# Shaping a minibinder for a Mesorhizobium FCD domain

A lone tryptophan marked the site, set on a helix among alanines, leucines and valines. The target was an FCD domain-containing protein from an unclassified Mesorhizobium, possibly just one domain of it, and the binder was a 78-residue helical miniprotein.

The target: MFDGEFLSQRFQRIGEEHTDLVRIACAMAEIDDREERLFRRLMIAEASNRIAELWQEVAAHLADGRGGVGANA

The starting binder: MSELDEAEEKLNDLYEKFKDEFMEPESGDPSERARLLKKLIEDDSLSNEDEVEIAKKLLFIGFNLMKRKIKRLKREAQ

Backbone model:
Amino acid sequence: MFDGEFLSQRFQRIGEEHTDLVRIACAMAEIDDREERLFRRLMIAEASNRIAELWQEVAAHLADGRGGVGANA
Amino acid sequence: MSELDEAEEKLNDLYEKFKDEFMEPESGDPSERARLLKKLIEDDSLSNEDEVEIAKKLLFIGFNLMKRKIKRLKREAQ
Repeated sequence: MFDGEFLSQRFQRIGEEHTDLVRIACAMAEIDDREERLFRRLMIAEASNRIAELWQEVAAHLADGRGGVGANA
Repeated sequence: MSELDEAEEKLNDLYEKFKDEFMEPESGDPSERARLLKKLIEDDSLSNEDEVEIAKKLLFIGFNLMKRKIKRLKREAQ
């Protein structure tokens, strides 16, 4: 496994999603329409979920660096 | 340099790049993320500023969990 490329790709994606989440949250100062506010909130929640998934991939990669799990099976 | 050291370095770089976009949540409880997401969707009284704060707290929670995970893995590896 080429570990540096895995980590670099995931951290880059996390940074991009982070920027997008903040941009979504901050871009709308005066939304009064109920449906538009709900849509923005759902977009923030979805971006947060994508970031959490990326973090889980990194964590699993680091914890699973043993690659040789088959030795125990 | 170990992969854990590399991950920690990348995490520190991420923190420095986005530190003004983090906000510490009210609770360190594992359920705090779920509470914030539920509040974001269900609390009609939130202002736009409240929504930004929730977003920043959600970002901090993910970062902090990963920071603690790396520390634990490094401790277990020695």

Every structure here was predicted, and every verdict on binding came from scoring those models, with nothing measured. Each step mutated the binder, starting from the running best, and was compared with it.

## Step 1: Valine in place of Ile41, alanine in place of Met66

Ile41, on the binder's second helix, touched the target's Arg41 and Leu42. Met66, on the third, lay against the target's Trp55, Val58 and Ala59. The modelled interface deteriorated sharply. Valine only grazed the target, and alanine kept just Trp55, so lost nonpolar contact was a likely cause.

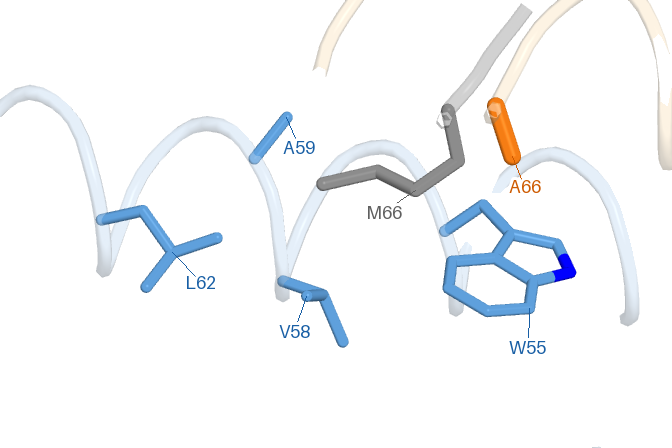
Alanine (orange) in place of Met66 (gray), with the target's Trp55, Val58, Ala59 and Leu62 in blue. In every panel, a dashed line is a polar contact in that particular model; the discussion ignores those that don't recur across predictions.

## Step 2: Glutamine in place of Lys10 and Arg33, tyrosine in place of Ala55

Lys10, on the first helix, lay along the target's Leu7 and Phe11 and hydrogen-bonded to Ser8. Arg33 bonded to the target's Ser48 and Asn49, while Ala55 brushed its Leu21. The predicted loss was large. The binder could no longer be placed reliably, leaving the cause open.

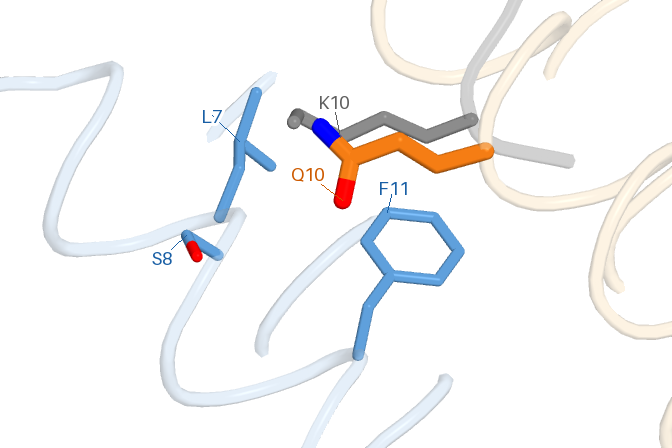
Glutamine in place of Lys10, with the target's Leu7, Ser8 and Phe11.

## Step 3: Isoleucine in place of Arg33

This mutation, on the second helix, tested the partner of the target's Ser48 and Asn49 alone. Predicted binding was reduced. Isoleucine made no lasting contact, presumably because it lacked arginine's reach and hydrogen-bond donors.

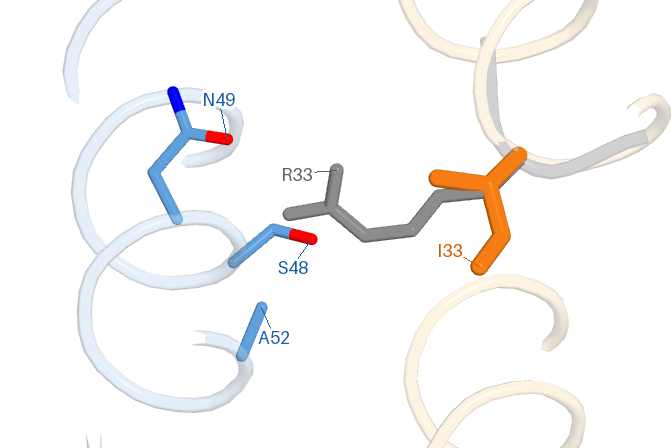
Isoleucine in place of Arg33, with the target's Ser48, Asn49 and Ala52.

## Step 4: Tryptophan in place of Leu40

Leu40, further along that helix, rested on the target's Arg41, Ile44 and Ala45, its backbone bonded to the arginine. The variant underperformed badly in silico. Tryptophan kept the bond but lost Ala45, and the binder's Ile41 and Leu46 also lost contacts, suggesting that the ring fitted poorly.

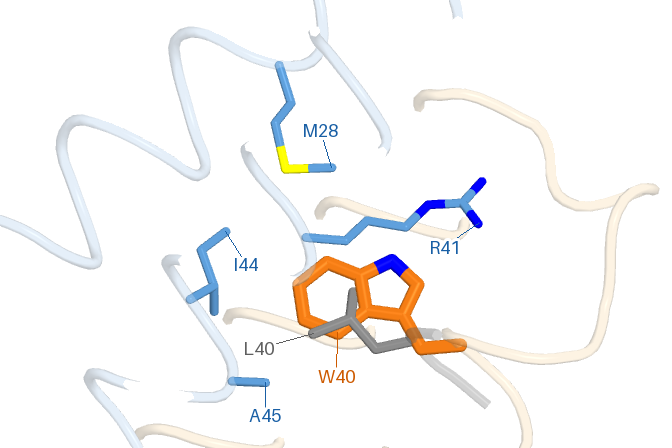
Tryptophan in place of Leu40, with the target's Met28, Arg41, Ile44 and Ala45.

## Step 5: Glutamate in place of Met23

Met23 sat in a binder loop without any consistent target contact. Predicted binding was essentially unchanged. Glutamate stayed clear too, which probably explained the indifference. The starting design remained the running best.

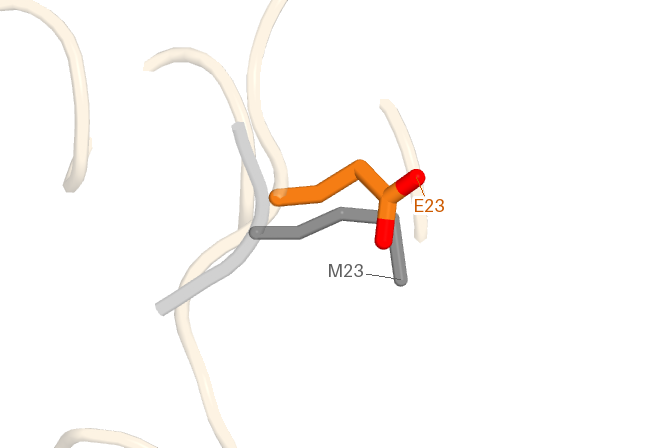
Glutamate in place of Met23, with no target residue near enough to draw.

## Step 6: Threonine in place of Glu21, lysine in place of Leu65

Glu21, in the same loop, touched the target's Val22, while Leu65 on the third helix had no regular partner. The modelled interface improved, and both mutations were carried forward. Threonine kept Val22 and hydrogen-bonded to the target's His18, lysine skimmed its Gln56, and the binder's Glu76 gained a salt bridge to the target's Arg66. The histidine bond may have helped, but neither mutation was tested alone.

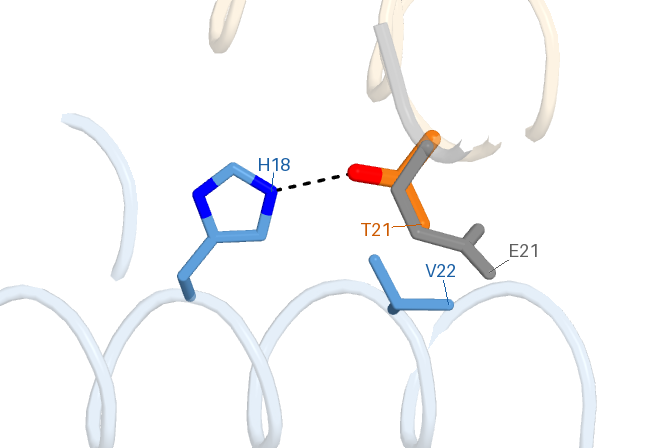
Threonine in place of Glu21, with the target's His18 and Val22.

## Step 7: Glutamate in place of Asn48

Asn48, on the third helix, hydrogen-bonded to the target's Arg37, Arg40 and Ala29 backbone. By the score, the variant was about level, and asparagine stayed. Glutamate traded those bonds for contact with the target's Met28, so they were apparently dispensable.

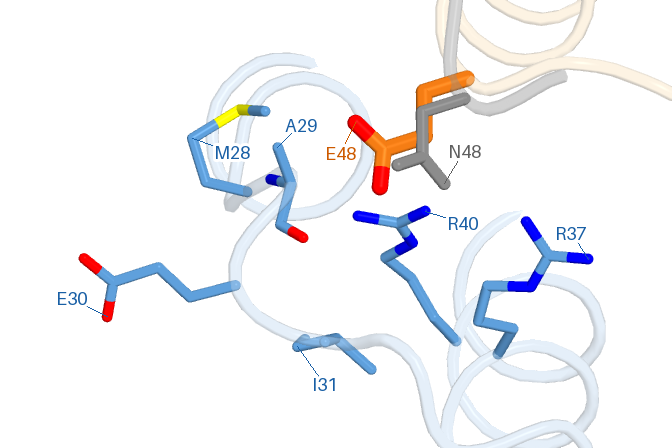
Glutamate in place of Asn48, with the target's Met28, Ala29, Arg37 and Arg40.

## Step 8: Arginine in place of Phe22, alanine in place of Leu37, aspartate in place of Leu46

These three binder side chains touched the target's His18, Ala45 and Arg41, respectively. The variant was far inferior by the score. Arginine and alanine disengaged, and aspartate retained only a backbone bond to the target's Arg37. Stripping several nonpolar contacts together probably cost too much.

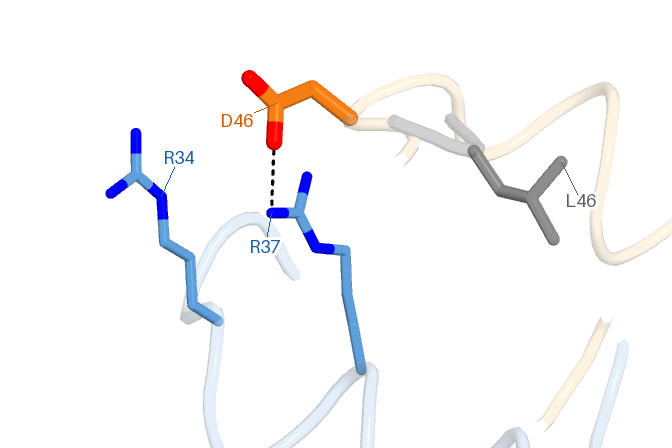
Aspartate in place of Leu46, with the old binder overlaid on the new pose and the target's Arg34 and Arg37.

## Step 9: Leucine in place of Glu3, asparagine in place of Lys10, tyrosine in place of Val52

The binder's Glu3 and Lys10 hydrogen-bonded to the target's His61 and Ser8, and Val52 touched its Ala25. Predicted binding was greatly reduced. Both bonds vanished, asparagine held only the target's Phe11, and tyrosine added its Cys26. A loosened first helix was one plausible explanation.

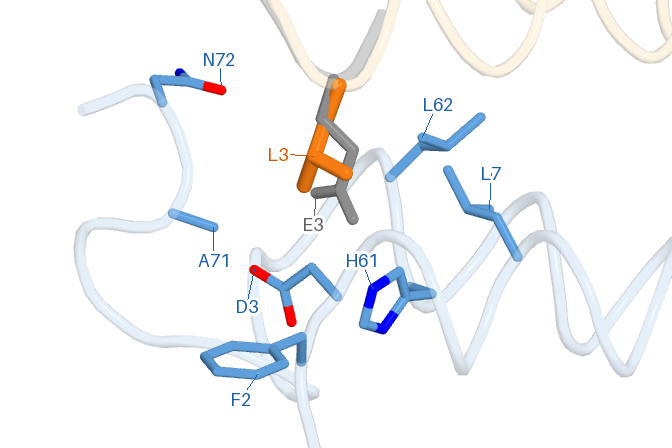
Leucine in place of Glu3, with the target's Asp3, Leu7, His61 and Leu62.

## Step 10: Tyrosine in place of Leu14

Leu14, on the first helix, leaned on the target's Trp55. This variant outperformed in silico and became the running best. Tyrosine kept Trp55, reached the target's Ile14 and His18, and hydrogen-bonded to the histidine. A ring tipped with a hydroxyl evidently suited this partly polar patch, even though the binder's Glu76 lost its salt bridge.

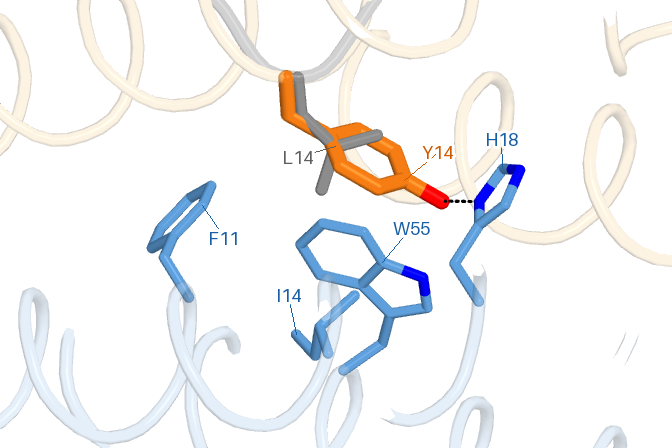
Tyrosine in place of Leu14, with the target's Phe11, Ile14, His18 and Trp55.

## Step 11: Glutamate in place of Ala7, threonine in place of Phe18

Also on the first helix, Ala7 met the target's Leu62, and Phe18 covered its Gly15 and His18. A large predicted loss followed, with no dependable binding arrangement. Pressing a charge against leucine or removing the ring could each have been responsible.

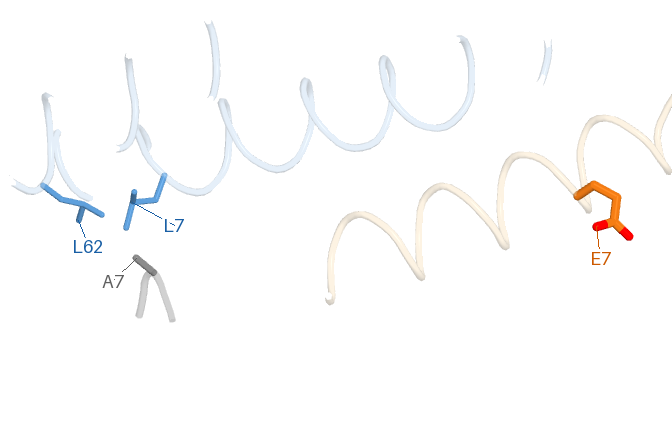
Glutamate in place of Ala7, laid onto the earlier pose, with the target's Leu7 and Leu62.

## Step 12: Leucine in place of Lys10, glutamine in place of Leu37, aspartate in place of Leu59

Lys10 still bonded to the target's Ser8, Leu37 touched its Ala45, and Leu59 its His18 and Leu21. The modelled interface deteriorated severely. Leucine dropped the serine bond. Glutamine bonded to the target's Ala45, Ser48 and Asn49, and aspartate to its His18, leaving Leu21. New hydrogen bonds perhaps could not repay the burial of polar groups.

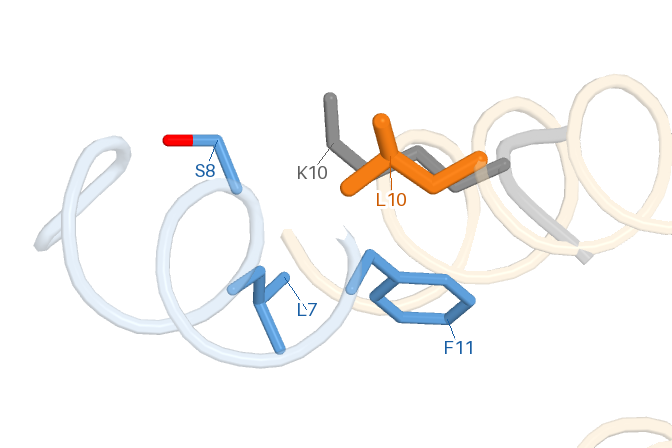
Leucine in place of Lys10, with the target's Leu7, Ser8 and Phe11.

## Step 13: Valine in place of Ile41

This mutation returned alone, where isoleucine touched the target's Arg41 and Leu42. Predicted binding was about the same, and isoleucine was retained. Valine still reached Leu42. That pointed to alanine at binder position 66 as the likelier problem in the first step.

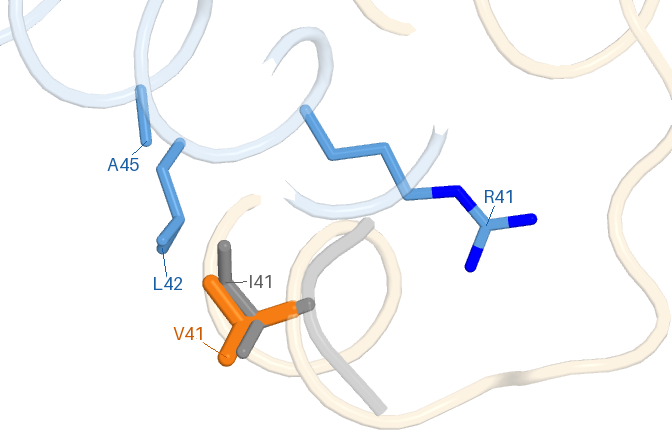
Valine in place of Ile41, with the target's Arg41, Leu42 and Ala45.

## Step 14: Leucine in place of Met66

Met66 still spanned the target's Trp55, Val58 and Ala59. The variant was inferior by the score. Leucine touched all three, so its contacts offered no explanation, although the binder's Arg33 and Lys69 each lost one. Methionine's length and flexibility may have given the better fit.

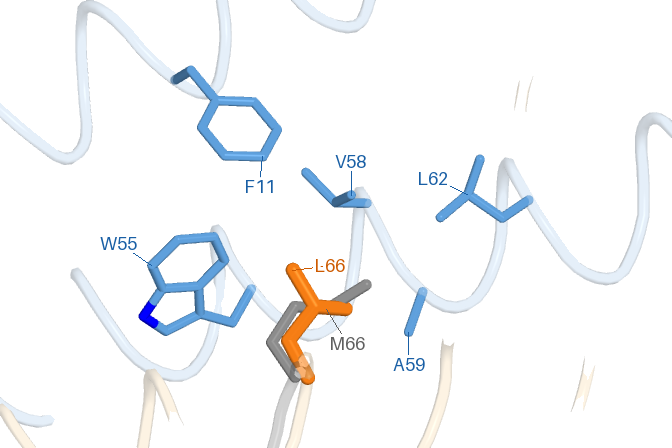
Leucine in place of Met66, with the target's Trp55, Val58 and Ala59.

## Step 15: Lysine in place of Leu40, isoleucine in place of Lys69

Leu40 lay on the target's Arg41 and Ile44, and Lys69 on its Ala59. The result was a predicted loss. Isoleucine preserved its contact, but the new lysine disengaged and the binder's Arg33 lost its hydrogen bonds. Like tryptophan, lysine may have suited leucine's spot poorly, here bringing positive charge toward an arginine.

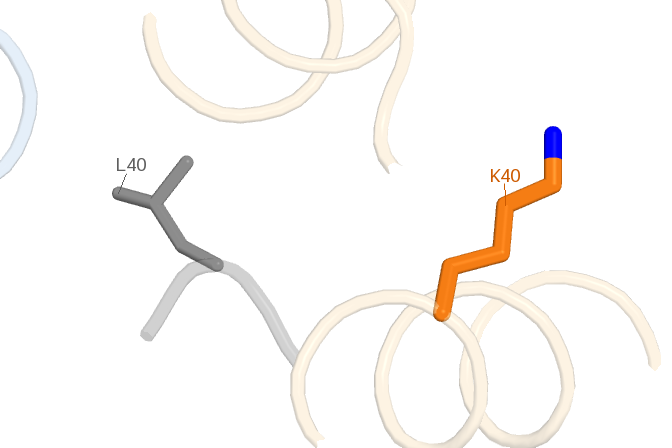
Lysine in place of Leu40, with the old binder overlaid on the new pose and no target residue close enough to show.

## Step 16: Isoleucine in place of Glu51, lysine in place of Val52, phenylalanine in place of Leu73

On the third helix, Glu51 formed a salt bridge with the target's Arg41, Val52 touched its Ala25, and Leu73 its Leu62 and Ala63. Predicted binding was improved, and all three mutations were kept. Isoleucine lay against the target's Met28 and Arg41, lysine added its Cys26, and phenylalanine held leucine's partners. The binder's Asp44 took over the salt bridge. Added packing with the charge still paired may have helped, though no mutation could be credited individually.

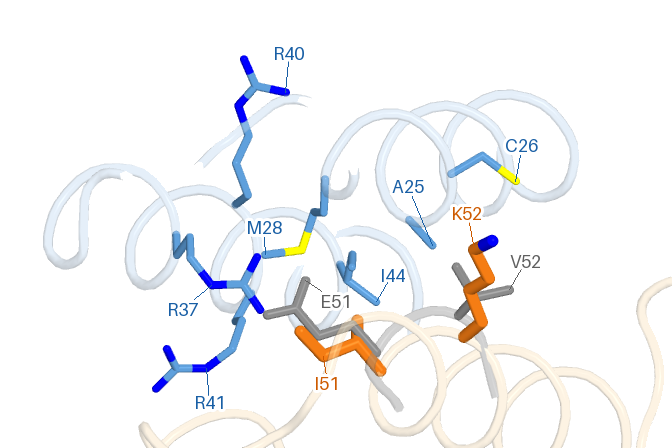
Isoleucine in place of Glu51 and lysine in place of Val52, with the target's Ala25, Cys26, Met28 and Arg41.

## The final design and the target's preferences

The overall best combined the mutations of steps 6, 10 and 16. It far outperformed the start in silico, with a confidently predicted interface.

The final binder: MSELDEAEEKLNDYYEKFKDTFMEPESGDPSERARLLKKLIEDDSLSNEDIKEIAKKLLFIGFNKMKRKIKRFKREAQ

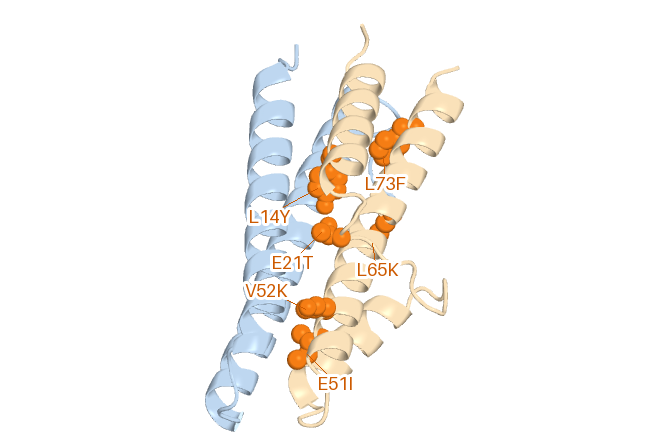
The whole final complex, with the target pale blue, the binder pale orange and the mutated side chains as orange spheres.

The predictions favored nonpolar cover for the target's Trp55, with methionine at binder position 66 and tyrosine at 14, whose hydroxyl also reached the target's His18. They favored arginine at binder position 33, bonding to the target's Ser48 and Asn49, and leucine at 40 beside its Arg41 and Ile44.

Evidence from combined mutations was less specific. It supported the binder's Thr21, Ile51, Lys52 and Phe73, and keeping Lys10, a small Ala7 and nonpolar side chains at 18, 22, 37, 46 and 59. Binder positions 23, 41 and 48 tolerated the substitutions tried. The changes to avoid, by these predictions, were shortening Met66, removing Arg33's hydrogen bonds, enlarging Leu40, and putting polar or charged groups on well-packed nonpolar contacts.